# Recognition of a hemerythrin domain by a nanobody

The target is a hemerythrin domain-containing protein from Pseudomonadota: MIIDILSREHRNIERLLNVLEHELDIFDHAGSQDYEVIGSIIAYFEVYTELYHYRQEDLIFAKLRHRDPAAAAKMGDLAREHQKGSDRLHRVAHAVANVRAGGEIPRENVDAVIRDFLAHERRHIMMEDRYFFP

The starting nanobody is: QVQLQESGGGVVGPGGSLRLACAFSGRDFSDFFPAWFRQTPGEERDFVAAILEVVDFPSYGDFVEGRFTITRDNAKNTVNLQMNFLKPEDTADYYCAAFDPRLSSPRPGYWGQGTQVTVSS

Modelled complex:
Amino acid sequence: MIIDILSREHRNIERLLNVLEHELDIFDHAGSQDYEVIGSIIAYFEVYTELYHYRQEDLIFAKLRHRDPAAAAKMGDLAREHQKGSDRLHRVAHAVANVRAGGEIPRENVDAVIRDFLAHERRHIMMEDRYFFP
Amino acid sequence: QVQLQESGGGVVGPGGSLRLACAFSGRDFSDFFPAWFRQTPGEERDFVAAILEVVDFPSYGDFVEGRFTITRDNAKNTVNLQMNFLKPEDTADYYCAAFDPRLSSPRPGYWGQGTQVTVSS
């Protein structure tokens, strides 16, 4: 079923978020983060979430909204939440690209932006899990 | 300049297997992450698979249902798509694509010319 596929994809996204967090944590031990690896993970999120995952959820939500307006009203902000997630991801991608190009953005600011993304994406998945998989 | 060339397409019966390969040339292959897409006439390209090899993280479109496996061979500068248990619905043009993470773009920067896969009884 499409719902089972979405649940499996959420577990996969959670694993990738954990990998990204692990790469951030290595910074404290090695004295530098591997921004090539971090950048590759962020680019992969852009492909996976924007081109595939959010698109599927928006289509399912459109069908839910038609068939069950009351349930859809509780999720009325899904497209807006996806846009917020995309905007946040693009800001992360820009910050990481700047550091990789030799820019002078402080590492603490890049770390904070990425950890903010992690927290928001985890909350977004939790919200969808509650509504799609009761 | 990056060049992508697919191979391995063909005609197969339902339940059959094919192995697609995409050869990269012109630039350092290790700087990109590869993907496969497919397209039927009159439709947009659908995501099939991608792999972020640095952390061994493959992803697949939902229609794959565990039947395909993407792998990357850095020694040969290729990315492969092993397709098993093929169905008529898998009939499409298959395209290799490459994402350049340095460009901060959610869209592939490079595409191959495609290879036809036909599944017919």
């Amino acid at each position: 079923m499409i719902i089972d596929i979405l649940s499996r994809e959420h577990r996969n996204i959670e694993r990738l978020l954990n990998v990204l967090e692990h790469e951030l944590d290595i910074f404290d031990h090695a004295g530098s983060q591997d921004y090539e690896v971090i950048g590759s993970i962020i680019a992969y999120f852009e492909v996976y979430t924007e081109l595939y995952h959010y698109r599927q959820e928006d289509l399912i939500f459109a069908k839910l909204r038609h068939r069950d307006p009351a349930a859809a009203a509780k999720m009325g902000d899904l497209a807006r939440e996806h846009q917020k997630g995309s905007d946040r991801l693009h800001r992360v991608a820009h910050a990481v690209a700047n550091v990789r190009a030799g820019g002078e953005i402080p590492r603490e600011n890049v770390d904070a932006v990425i950890r903010d993304f992690l927290a928001h994406e985890r909350r977004h998945i939790m919200m969808e899990d509650r509504y799609f998989f009761p | 300049q990056v060049q992508l060339q697919e191979s391995g397409g063909g005609v197969v019966g339902p339940g059959g297997s094919l192995r697609l390969a995409c050869a990269f040339s012109g630039r350092d292959f290790s700087d990109f992450f590869p993907a496969w897409f497919r397209q039927t006439p009159g439709e947009e390209r659908d995501f099939v698979a991608a792999i972020l090899e640095v952390v061994d993280f493959p992803s697949y479109g939902d229609f794959v249902e565990g039947r395909f496996t993407i792998t990357r061979d850095n020694a040969k500068n290729t990315v492969n798509l092993q397709m098993n248990f093929l169905k008529p619905e898998d009939t499409a043009d298959y395209y290799c694509a490459a994402f350049d993470p340095r460009l901060s773009s959610p869209r592939p920067g490079y595409w191959g010319q495609g290879t036809q896969v036909t599944v017919s009884s």

The site lies on the target's helices. It combines nonpolar and aromatic side chains, including L16, V19, I41, Y44, V47 and Y48, with charged ones such as E36, E46, R55 and R100.

All structures and outcomes here come from prediction, and none has been checked by experiment. Residues are numbered sequentially along each chain, without an antibody numbering scheme. Each mutant carries one swap in the binder and is compared with the current lead, initially the starting nanobody, which has no reliable modelled placement on the target.

## The CDR2 loop

With L52->N, predicted affinity falls. A nonpolar side chain in CDR2, the second of the three binding loops, becomes a polar amide. Neither version is placed reliably, so contacts cannot explain the difference.

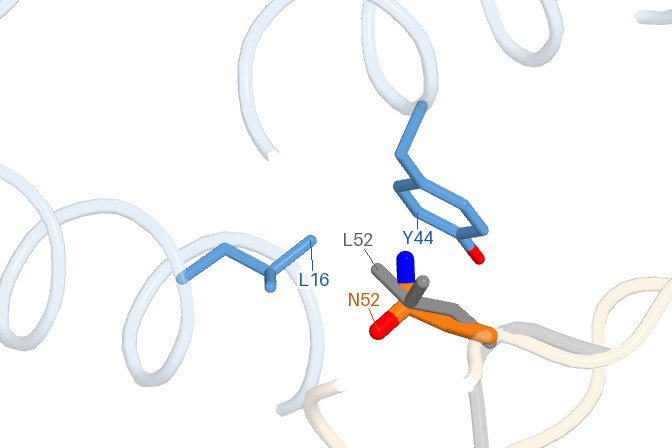
L52->N near target L16 and Y44, with the old binder laid onto the new pose, the old side chain in gray, the new in orange and target residues in blue. These views use one predicted model apiece and draw its polar contacts as dashes; the description keeps to bonds found in a majority of the models.

V55->Y is disfavored by the calculation. A bulky phenol replaces a small branched side chain, and the binding geometry stays unresolved.

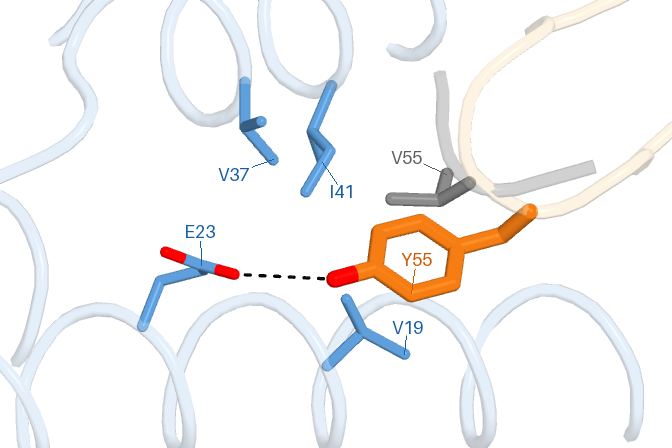
V55->Y beside target V19, E23, V37 and I41.

The modelled interface deteriorates with F57->Y. The swap adds only a hydroxyl to the ring, but without a dependable pose its surroundings are unknown. The starting nanobody remains the current lead.

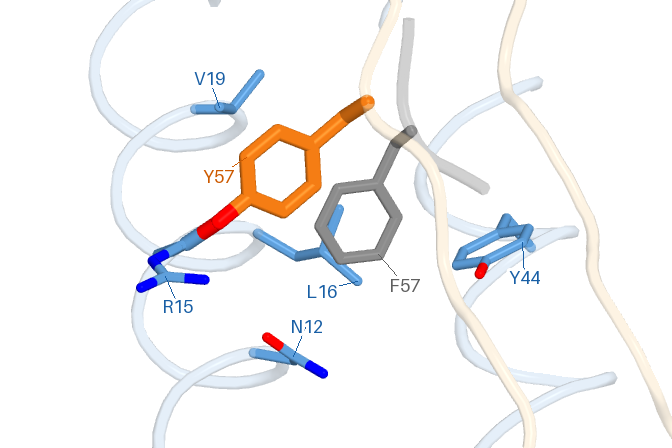
F57->Y beside target N12, R15, L16, V19 and Y44.

## Within CDR3

With D100->S in CDR3, predicted affinity rises sharply. The nanobody now takes a defined pose, although its S100 makes no consistent contact with the target. The benefit is presumably indirect: removing the carboxylate may change the loop's shape or spare the cost of burying a charge. This mutant becomes the current lead.

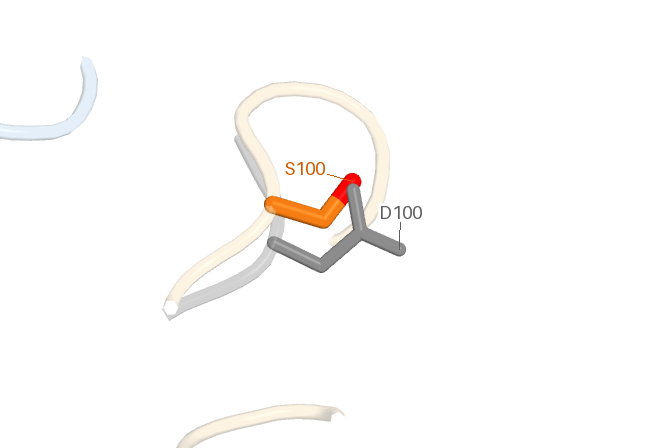
D100->S, with no target residue near enough to be drawn.

## CDR2 and the nonpolar helix faces

V54->I in CDR2 improves the modelled interface. Valine rests against target I41 alone, whereas isoleucine also reaches V19 and E23. Its extra carbon appears to bridge a gap while preserving valine's branching next to the backbone. I54 joins S100 in the current lead.

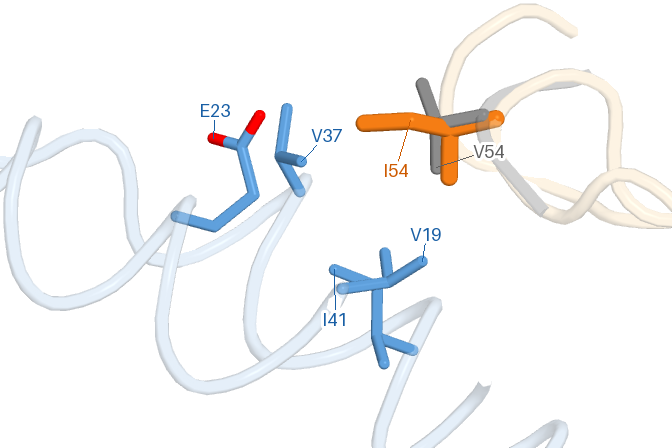
V54->I among target V19, E23, V37 and I41.

Predicted affinity falls steeply with F57->W. The phenylalanine lies against target N12, R15, L16 and Y48 and makes a backbone hydrogen bond to Y44. With tryptophan the pose becomes uncertain, suggesting that the double ring does not fit this space.

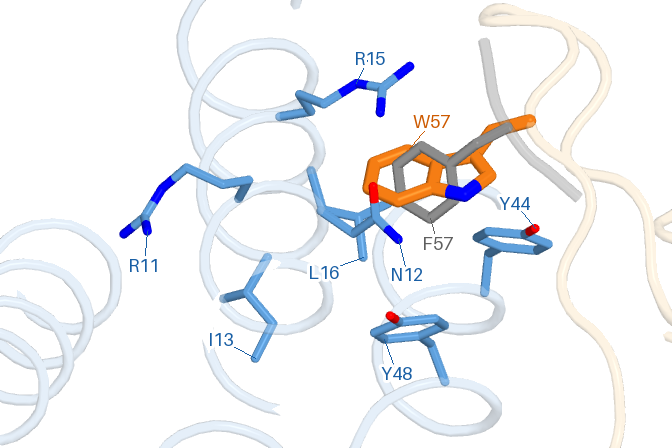
F57->W laid onto the earlier pose, near target N12, R15, L16, Y44 and Y48.

I51->W is strongly disfavored by the calculation. Either side chain only grazes target Y44, but the nanobody shifts. Binder I54, V55 and F57 gain packing against target V37, V19 and Y44, respectively. Binder D31 in CDR1 loses its backbone hydrogen bond to target S40 and its contact with the like-charged E36. The added bulk may displace the loop while contributing little itself.

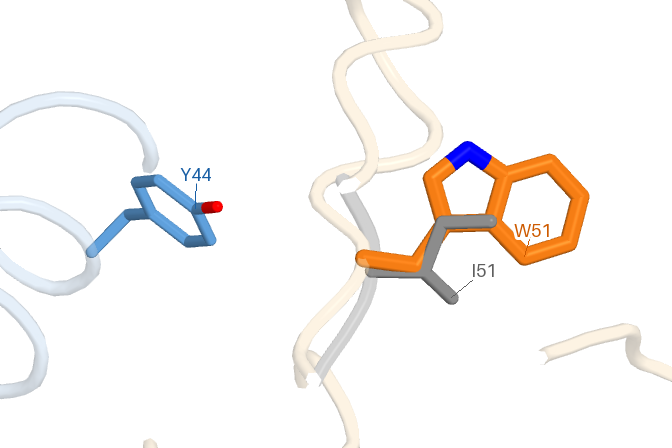
I51->W beside target Y44.

With V55->I, the modelled interface deteriorates markedly. Valine touches target L16 and Y44, and isoleucine trades both for V19. Binder I54 gains target V37 and binder S59 gains Y48, while D31 again lets go of target E36 and S40. Since tyrosine also fares worse here, albeit in the starting nanobody, position 55 probably suits a small side chain.

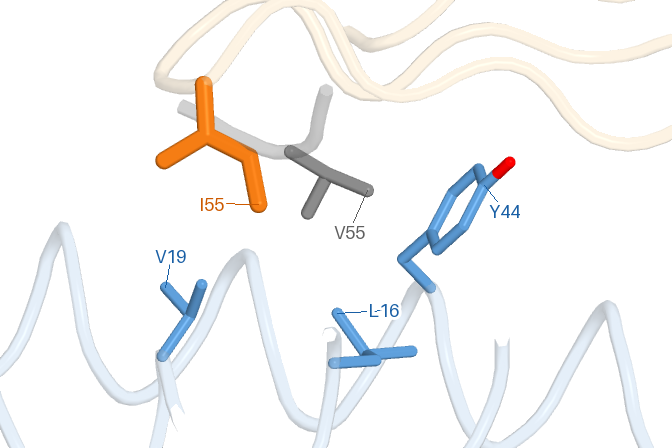
V55->I beside target L16, V19 and Y44.

F57->E brings a large fall in predicted affinity. Glutamate could in principle pair with target R15, yet no reliable pose emerges. A carboxylate is probably a poor substitute for the ring against target L16 and Y48.

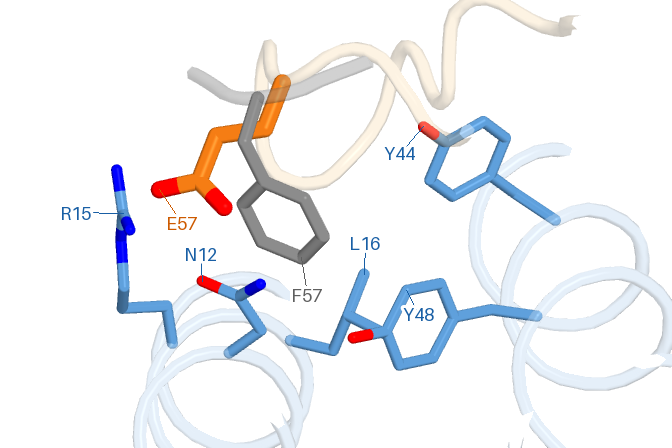
F57->E laid onto the earlier pose, near target R15, L16 and Y48.

F57->Y, now in a binder carrying S100 and I54, is heavily disfavored by the calculation. The defined pose is lost even though the ring is retained. The space among target N12, R15, L16 and Y48 may lack either room or a suitable partner for the hydroxyl.

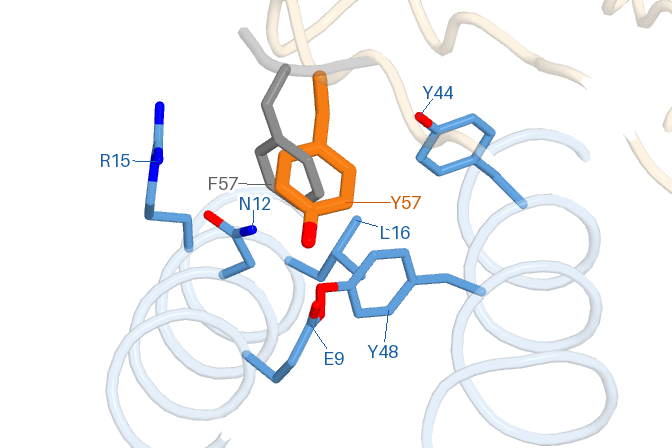
F57->Y laid onto the earlier pose, near target E9, N12, R15, L16 and Y48.

For I54->L, predicted affinity falls substantially. Leucine keeps the contact with target I41 but loses V19 and E23. The two side chains are isomers, which points to shape: of the three residues compared here, only isoleucine seems to have both the length and the branching to span these partners.

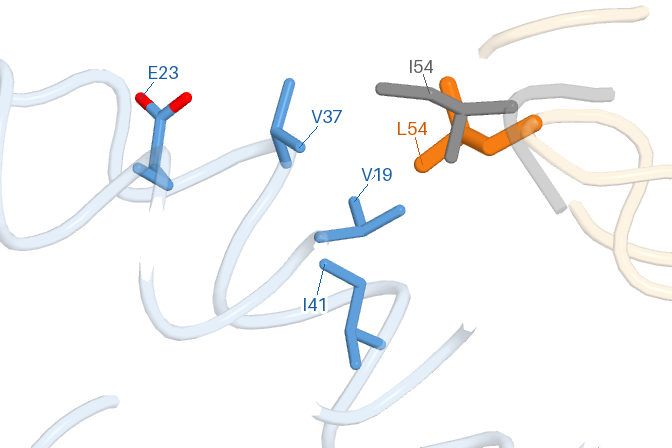
I54->L among target V19, E23, V37 and I41.

## Around target Y44

The modelled interface deteriorates greatly with F33->L in CDR1. The phenylalanine covers target A43, Y44 and V47, whereas the mutant cannot be placed with confidence. Leucine is also hydrophobic, so the broad, flat ring is likely what this patch needs.

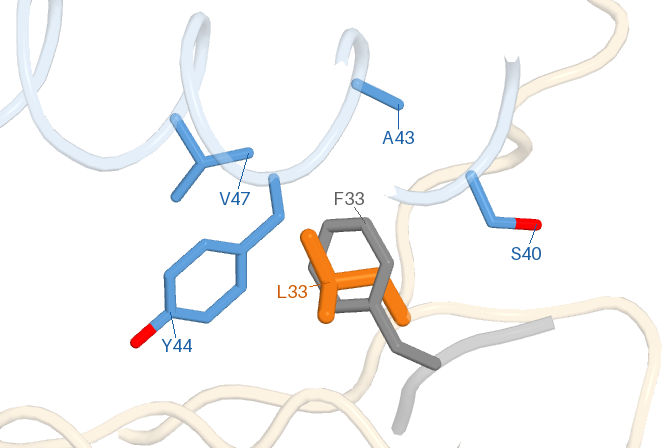
F33->L laid onto the earlier pose, near target S40, A43, Y44 and V47.

P58->T in CDR2 is disfavored by the calculation. Proline brushes target Y44, and threonine has no lasting contact. The nanobody moves, bringing its F47, I54 and V55 against target Y48, V37 and V19, respectively, and parting its D31 from target E36 and S40. Proline may serve mainly to restrain the backbone next to F57.

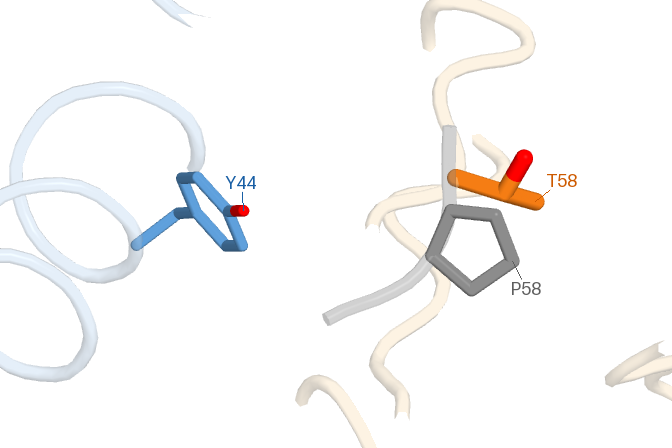
P58->T beside target Y44.

## Charged and aromatic contacts of CDR3 and CDR2

With R102->D in CDR3, predicted affinity falls sharply. The arginine lies close to target R100, so reversing its charge might be expected to relieve repulsion. Instead the pose becomes uncertain, which that contact does not explain. One possibility is that aspartate is repelled by nearby target E36.

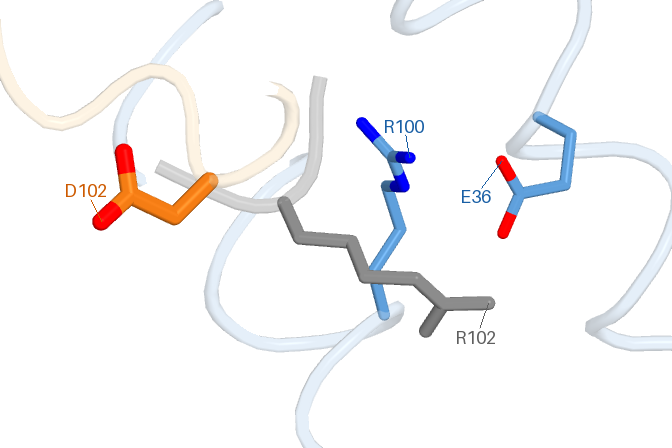
R102->D laid onto the earlier pose, near target E36 and R100.

The calculation strongly disfavors F99->N, also in CDR3. The ring rests on target V47, and with asparagine the nanobody has no dependable placement. A small polar amide presumably cannot cover that nonpolar surface.

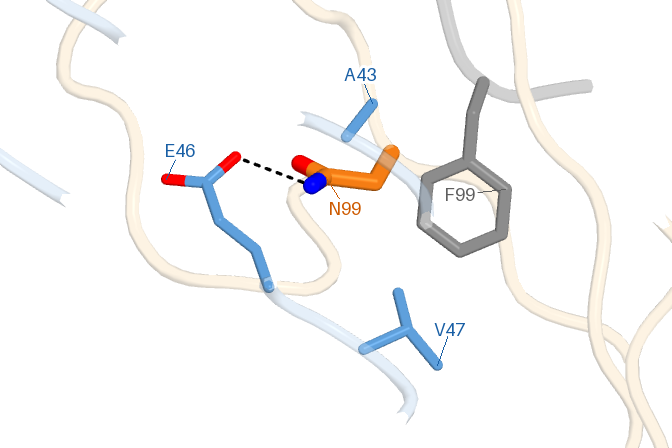
F99->N laid onto the earlier pose, near target A43, E46 and V47.

In CDR2, F57->M makes the modelled interface deteriorate severely. Methionine is nonpolar and flexible, yet the pose that holds the ring against target N12, R15, L16 and Y48 is lost. Together with the tryptophan, glutamate and tyrosine mutants, this suggests a need for phenylalanine's particular shape as well as its hydrophobicity.

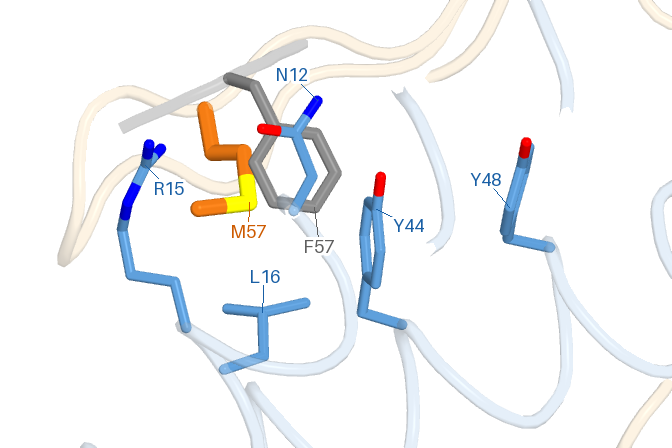
F57->M laid onto the earlier pose, near target N12, R15, L16, Y44 and Y48.

With P101->T in CDR3, predicted affinity rises. Proline touches target G39, S40 and R100, while threonine keeps S40 and makes a backbone hydrogen bond to R100. The nanobody shifts so that its framework residues F37 and F47 meet target L51 and Y48, and its A50 meets Y44. A more flexible backbone may permit this arrangement. Binder D31 separates from target E36 and S40, as it does in several disfavored mutants, so that change alone is unlikely to explain the gain. T101 is kept.

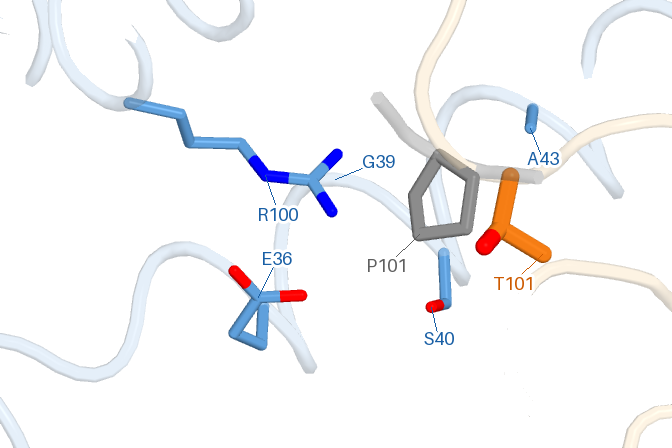
P101->T beside target E36, G39, S40, A43 and R100.

## The assembled interface

The best design carries V54->I + D100->S + P101->T, and its modelled interface is confidently placed and greatly improved over the start. Its sequence is: QVQLQESGGGVVGPGGSLRLACAFSGRDFSDFFPAWFRQTPGEERDFVAAILEIVDFPSYGDFVEGRFTITRDNAKNTVNLQMNFLKPEDTADYYCAAFSTRLSSPRPGYWGQGTQVTVSS

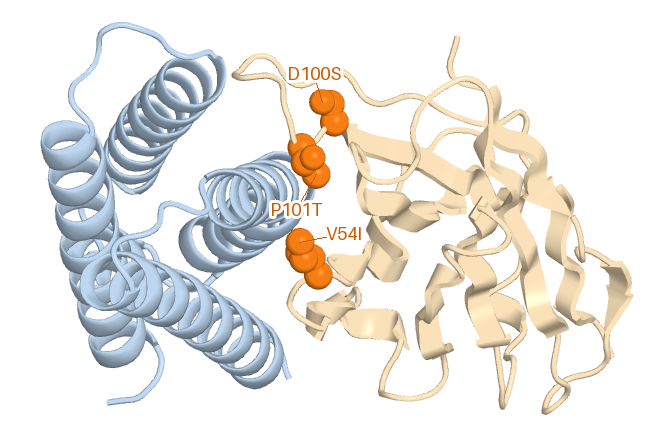
The whole final complex, with the target in pale blue, the binder in pale orange and the side chains that differ from the start as orange spheres.

The predictions favor a closely fitted nonpolar core around target Y44. Phenylalanine is preferred at three binder positions: F33 against target A43, Y44 and V47; F57 against N12, R15, L16, V19 and Y44; and F99 against V47 and L51. Beside them, CDR2 does best with aliphatic L52, I54 and V55. In the final pose, I54 rests on target V37 and V55 on V19 and I41.

In CDR3, the calculation favors small, neutral, polar residues at 100 and 101 and arginine at 102, which forms a salt bridge with target E36 in the final model. Binder E44 and R107 pair with target R55 and E46, and binder S59 hydrogen bonds to target N12 and Y44, though no swap tests these residues.

The predictions argue against replacing any of the three phenylalanines, enlarging I51 or V55, moving the branch of I54, giving up P58 or making position 102 acidic. Even conservative swaps in the core can be costly, so this target appears to want a match in shape as well as in chemistry.